The target was a type II toxin-antitoxin system RelE/ParE family toxin from Gammaproteobacteria.

Target sequence: MKHLKIKKFNNEAKKAGLKDEILIETLDGFIKLSRDEQLKYSLGAGLYKLRIATNEGRGKSGGSRSILAFKKDNGIYWLHLFAKNDKGNVTTSELKKLKQLADIMLGLTDDQINKLISLGELCEVNKNV

Starting minibinder sequence: EEEEEEEEEEEELEREFEELVKEVKRRRRRRSKNKKLSEYAFLLVMIQLVRAFDRFMKRMRRR

This is the structural model for those sequences.
Amino acid sequence: MKHLKIKKFNNEAKKAGLKDEILIETLDGFIKLSRDEQLKYSLGAGLYKLRIATNEGRGKSGGSRSILAFKKDNGIYWLHLFAKNDKGNVTTSELKKLKQLADIMLGLTDDQINKLISLGELCEVNKNV
Amino acid sequence: EEEEEEEEEEEELEREFEELVKEVKRRRRRRSKNKKLSEYAFLLVMIQLVRAFDRFMKRMRRR
């Protein structure tokens, strides 16, 4: 399964002190949920809003909210990281843009993904840090 | 006054993003006919799309 971030997400995660390890842990917890439980986080169109727990902010109130695109056989793309004080409520217009972007991202071929990584527009989330 | 200018900027960002989405979908359909040029053009439009998305979200999350 491909596990990726768009460039802006990667930059914001660095500023927030979110290492790839916590992204991997968050995704692993989400993937292990049943389909019905996963849908509780769904925004539609393969989008999910999750909390990324940090060591300093353990528990729900202390984590950063984020949006990712996911489909089982296509991979996972971290698309947006909300600011710490942001409640993460998206507007109708934001949701439309997210859905359009998610649809396009989830349709990328492996060759396209690899080229976007080499161009610096996608970043891999790596276990070997 | 400022609200009116912000709405015009949002509308421009909206149009830009929607045109890029259309362009990505168009190039995805045509990719098989001219493989080398189609792939390069697709990647360029994808980069523009992601950057337009980033600008849109930044503006919407501004205080």

All structures and effects on binding described here were computed, not measured in an experiment.

The first variant combined F17Y in the binder's first helix with I47V in its second, and was predicted to be neutral. Tyr17 kept the ring's contacts with target Lys97 and Gln100 and added a hydrogen bond to the Lys97 backbone. The shorter Val47 still reached target Glu121. The starting sequence remained the working design.

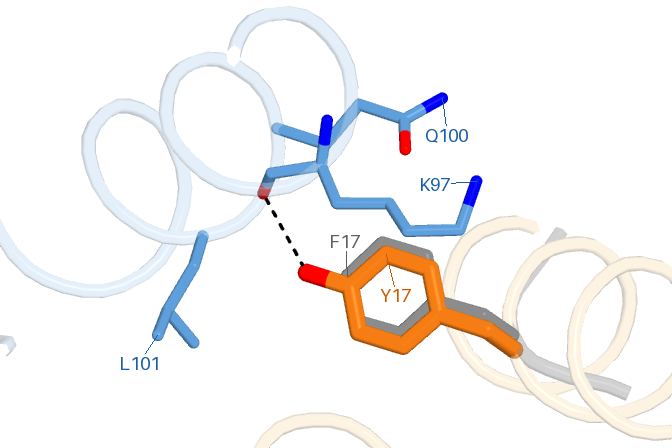
F17Y is shown with the old side chain in gray, the new one in orange, and target Lys97, Gln100 and Leu101 in blue. These views use one predicted model apiece and draw its polar contacts as dashes; the text goes by what most predictions agree on, which may be fewer bonds.

With F56D in the second helix, predicted affinity decreased. Phe56 had rested against target Ser93, Glu94 and Lys97, whereas aspartate reached only Lys97, forming a salt bridge. That charge pair apparently could not make up for the broad aromatic surface, and the replacement was dropped.

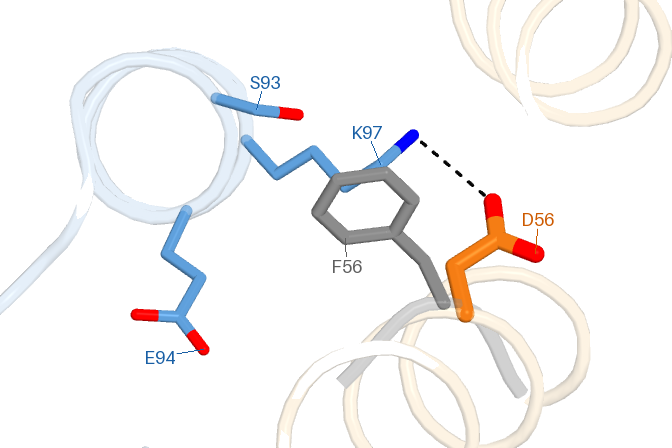
F56D is shown with target Ser93, Glu94 and Lys97.

Replacing an arginine in each helix, through R28M and R61A, left predicted affinity about level. Met28 touched target Gly107 but lost the hydrogen bond to the Ile104 backbone, and Ala61 gave up salt bridges to target Asp86 and Glu94. A new bridge from binder Lys25 to target Asp103 may have compensated. Neither replacement was kept.

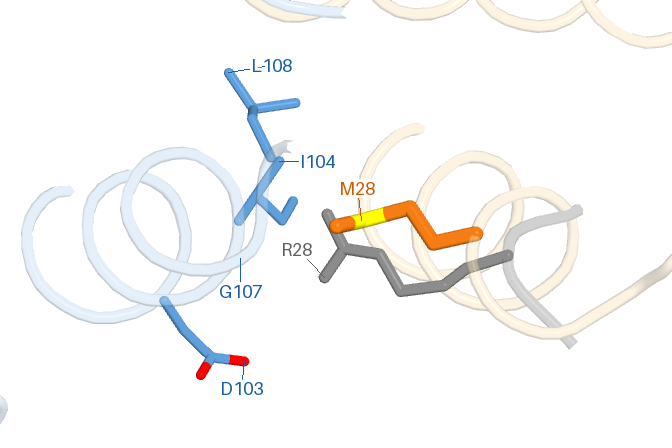
R28M appears beside target Asp103, Ile104 and Gly107.

F17Y alone was predicted to be neutral and was not adopted. Tyrosine again bonded to the backbone of target Lys97, but binder Val21 and Leu49 lost contact with target Ile104, which perhaps offset the added hydrogen bond.

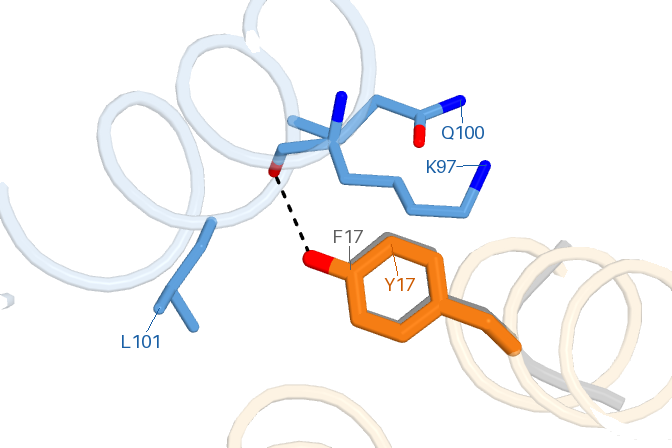
F17Y appears with target Lys97, Gln100 and Leu101.

The modelled interaction got weaker with E14L in the first helix and L43F in the second. Leu14 lost glutamate's salt bridge to target Lys97 and its hydrogen bond to Ser93. Phe43 reached target Gln112 and Leu119 in addition to Lys115 and Leu116. Either the lost polar contacts or the bulkier ring could have been responsible, and both replacements were discarded.

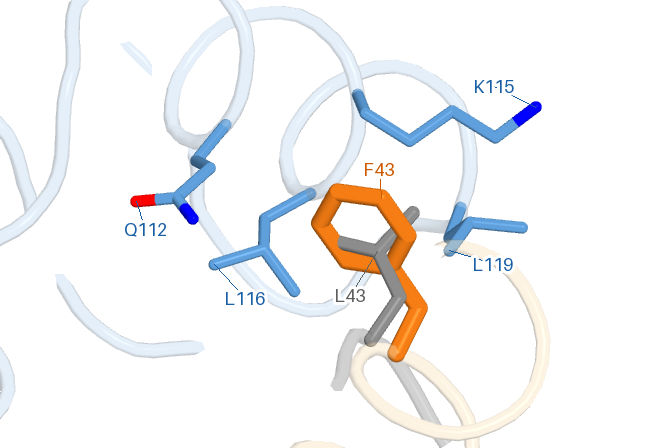
L43F is drawn among target Gln112, Lys115, Leu116 and Leu119.

E18D and R28K, which preserved charge in the first helix, made little difference to predicted affinity. The salt bridge from position 18 moved from target Lys96 to Lys97, while Lys28 only grazed target Ile104 and Gly107. Arginine's backbone hydrogen bond again seemed dispensable. The working design stayed as it was.

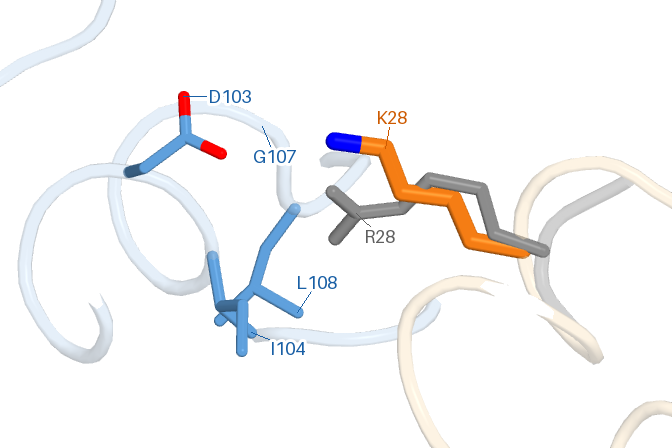
R28K is shown near target Ile104 and Gly107.

F42L, in the second helix, had a neutral predicted effect and was not retained. Phenylalanine had lain against target Leu108 and Gln112, whereas leucine merely brushed Gln112, suggesting that the ring was not essential there.

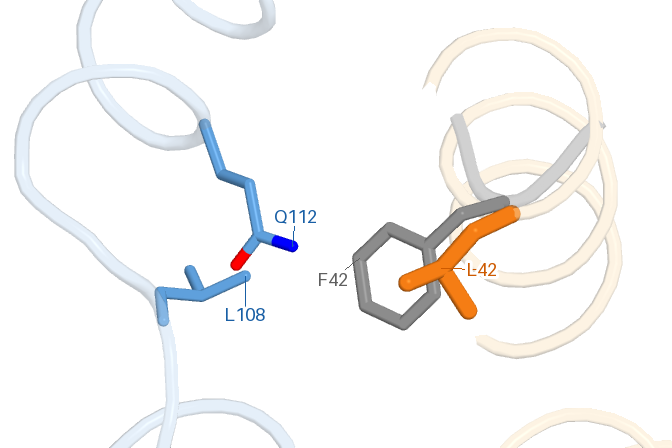
F42L is drawn with target Leu108 and Gln112.

A variant with F42Y and M57L, both in the second helix, was far less likely to bind, by the model, and was rejected. Phe42 had met target Leu108 and Gln112, and Met57 had met target His80 and Glu94. The variant could not be placed reliably on the target, so no new contacts were available to explain the loss.

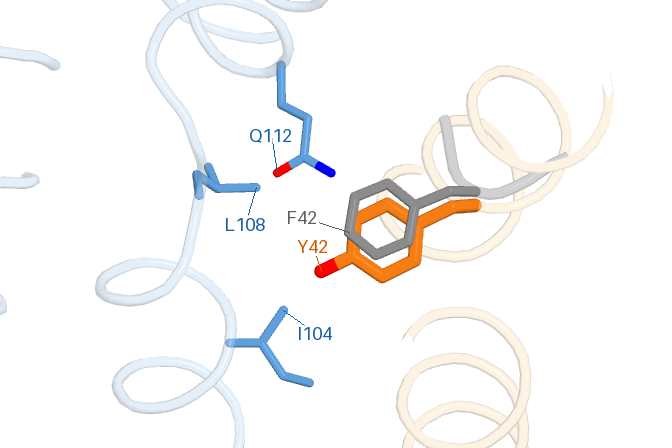
F42Y is shown with target Ile104, Leu108 and Gln112.

E39T and F53Y in the second helix were together predicted to be deleterious. Thr39 settled against target Lys115, which glutamate had hardly reached. Tyr53 kept target Ile6, Leu98 and Leu101 as neighbors but lost Lys97. A hydroxyl may have been poorly suited to this nonpolar patch, although its effect was not isolated. The pair was dropped.

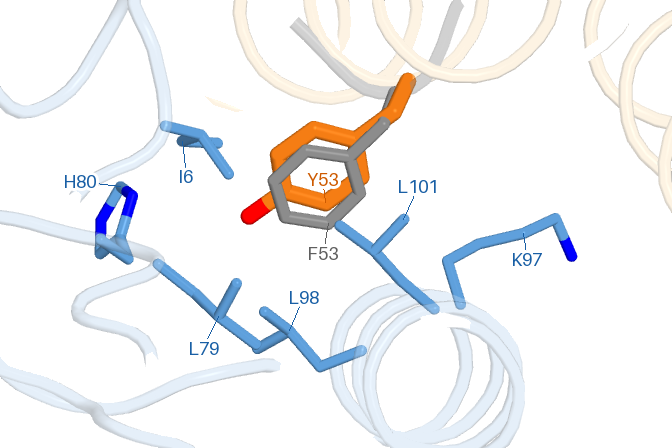
F53Y appears among target Ile6, Lys97, Leu98 and Leu101.

For V24F with R28M in the first helix, the predicted effect was negative. Phe24 touched only target Ile104, as valine had, while Met28 lost arginine's contacts with target Ile104 and Gly107. Since R28M had been tolerated in another pairing, the added bulk at position 24 was a plausible cause. Neither was carried forward.

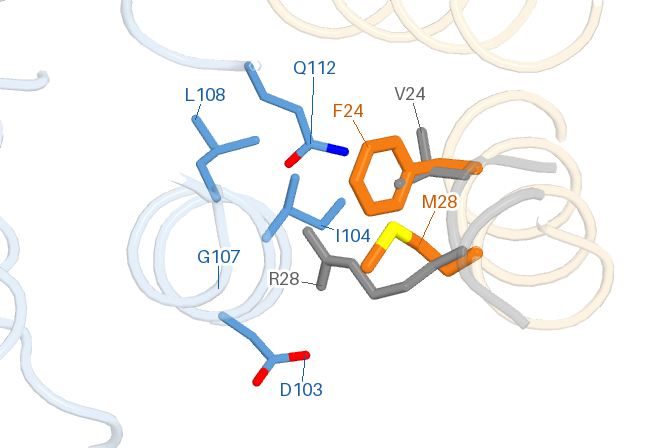
V24F and R28M are shown with target Ile104, Gly107 and Gln112.

Predicted affinity increased with L43I and D54A in the second helix. Ile43 added target Gln112 to the existing contacts with Lys115 and Leu116. Ala54 stayed against target Lys8, with which aspartate had formed no salt bridge. Isoleucine's shape or alanine's preference for helices may have helped. This variant became the working design.

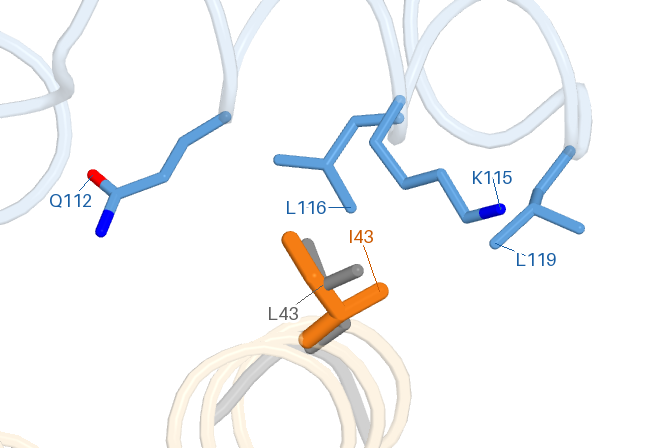
L43I is drawn with target Gln112, Lys115 and Leu116.

E14Y with R28L made the modelled interaction much weaker. These first-helix replacements removed the groups that had formed a salt bridge with target Lys97 and a hydrogen bond with the Ile104 backbone. No dependable bound structure emerged, leaving the cause uncertain, and the variant was discarded.

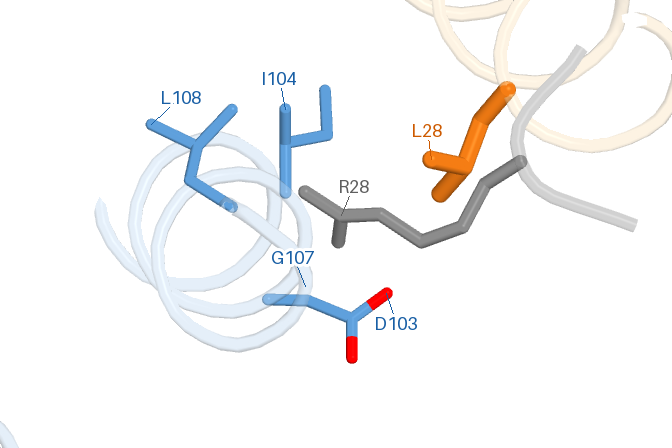
R28L appears near target Ile104 and Gly107.

With F17V in the first helix and R61K in the second, predicted affinity decreased sharply. Phe17 had covered target Lys97 and Gln100, and Arg61 had engaged target Phe82, Asp86, Asn89 and Glu94. Valine offered less surface and lysine fewer hydrogen-bonding groups, but the complex was too uncertain to show what mattered. Neither replacement was kept.

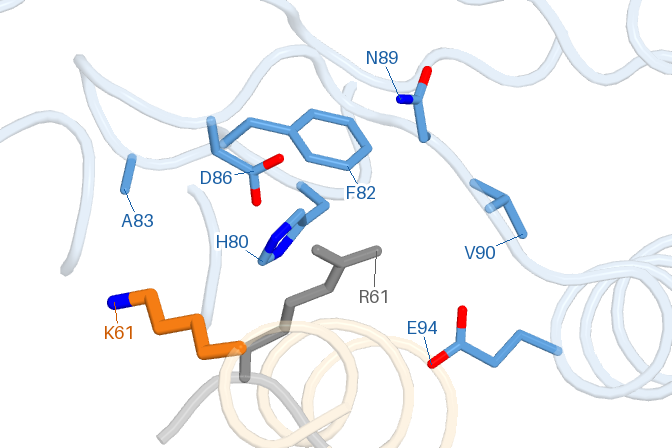
R61K is shown among target Phe82, Asp86, Asn89 and Glu94.

V21Y and R28F, in the first helix, were predicted to be neutral as a pair. Tyr21 retained valine's contacts with target Gln100 and Ile104 and gained a hydrogen bond to Asp103. Phe28 stayed against target Gly107 but lost the Ile104 backbone bond. Gains and losses may have balanced, and the working design was unchanged.

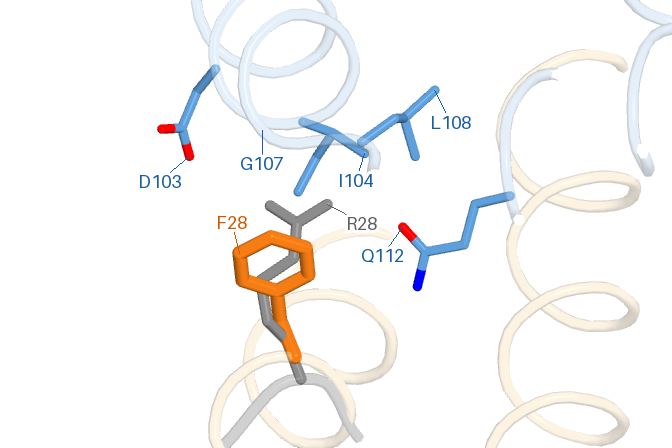
R28F is drawn beside target Asp103, Ile104 and Gly107.

K25R in the first helix and I47V in the second made the design more likely to bind, by the model. Lys25 had scarcely reached target Asp103, whereas arginine formed a salt bridge with it. Val47 preserved the contact with target Glu121. Arginine's longer reach was a plausible explanation, though K25R was not tested alone. Both replacements entered the working design.

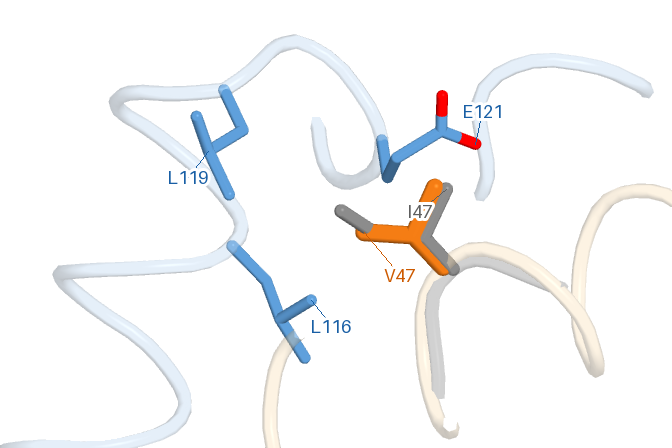
I47V is shown with target Leu116, Leu119 and Glu121.

The predicted effect of F17Y with the second-helix replacement S38R was strongly negative. Tyr17 made its familiar bond to the backbone of target Lys97, and neither serine nor arginine at position 38 held a steady target contact. Elsewhere, binder Phe53 lost target Lys8 and Lys97, and binder Met46 lost target Leu116. Contacts at the replaced positions did not explain the decline, and the variant was dropped.

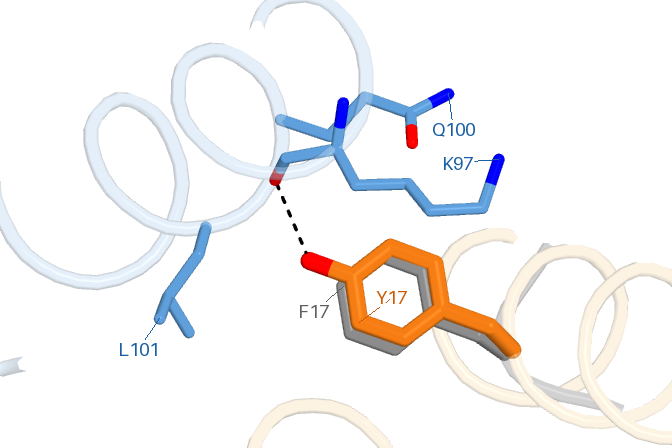
F17Y is drawn beside target Lys97, Gln100 and Leu101.

E14L with R25H, both in the first helix, was predicted to be highly deleterious. Leu14 still touched target Lys97 but could not pair with its charge, and His25 lost the salt bridge to target Asp103. The bridge from binder Glu18 to target Lys96 also disappeared. Together these losses probably loosened the helix's hold, and the pair was rejected.

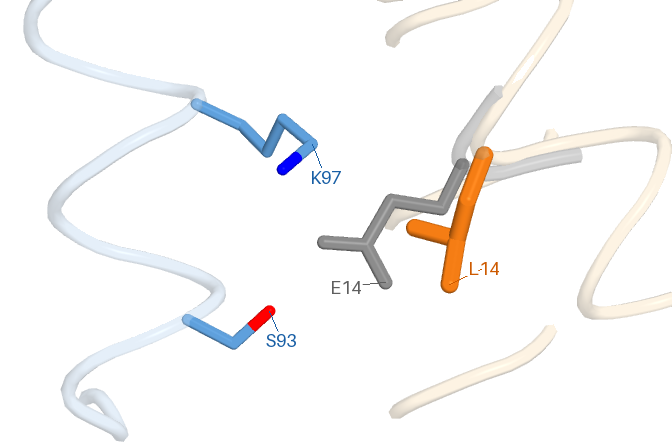
E14L appears with target Ser93 and Lys97.

With E14S alone, the modelled interaction got stronger. Serine exchanged the salt bridge to target Lys97 for a hydrogen bond, while binder Phe17 gained contact with target Leu101 and binder Met60 with target Thr91. A small polar residue may have let the helices settle closer while still bonding to the lysine. E14S joined the working design.

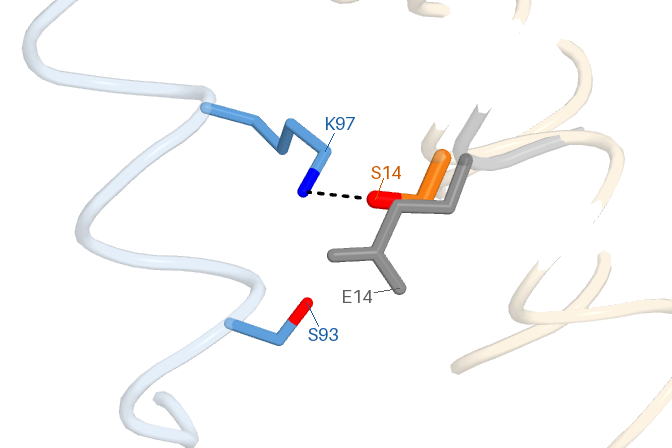
E14S appears with target Ser93 and Lys97.

Predicted affinity decreased greatly with A54W and R61W in the second helix. Trp54 spread beyond target Lys8 to Ile6, Phe9, Glu12 and His80. Trp61 lay against target His80 and Phe82 but lost arginine's salt bridges and backbone hydrogen bonds. Binder Phe53 also lost target Ile6, suggesting that the large rings disturbed the existing fit. Neither was retained.

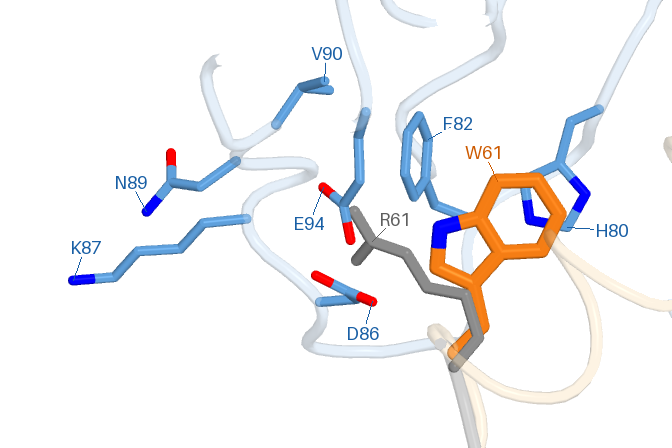
R61W is shown among target His80, Phe82, Asp86 and Glu94.

The best design overall carried E14S, K25R, L43I, I47V and D54A. By the model, it was far more likely to bind than the starting design, and its interface was predicted with confidence.

Final sequence: EEEEEEEEEEEELSREFEELVKEVRRRRRRRSKNKKLSEYAFILVMVQLVRAFARFMKRMRRR

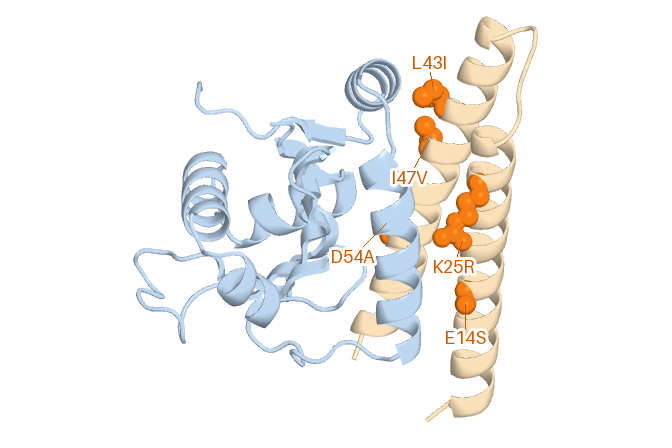
The final complex is shown with the target in pale blue, the binder in pale orange, and the side chains that differ from the start as orange spheres.

Overall, the predictions favored a nonpolar core with polar contacts around it. Binder Phe17, Val21, Val24, Met46, Leu49 and Phe53 covered the target surface around Ile6, Leu98, Leu101, Ile104 and Leu108. Phenylalanine was preferred to aspartate at binder position 56, even beside target Lys97. Ile43 and Ala54 were favored as a pair, facing target Leu116 and Lys8, respectively.

Around this core, the model favored a small polar residue at binder position 14 for target Lys97 and, in combination with Val47, an arginine at position 25 for target Asp103. Binder Glu18, Arg51 and Arg61 supplied further salt bridges, although Arg61 was dispensable in one pairing. Position 28 tolerated several side chains, and position 42 accepted leucine.

The predictions argued against leucine or tyrosine at binder position 14, added bulk at 24, a hydroxyl at 53 and tryptophans at 54 and 61, although all were tested only in pairs. They also strongly disfavored F42Y with M57L, F17V with R61K, and F17Y with S38R.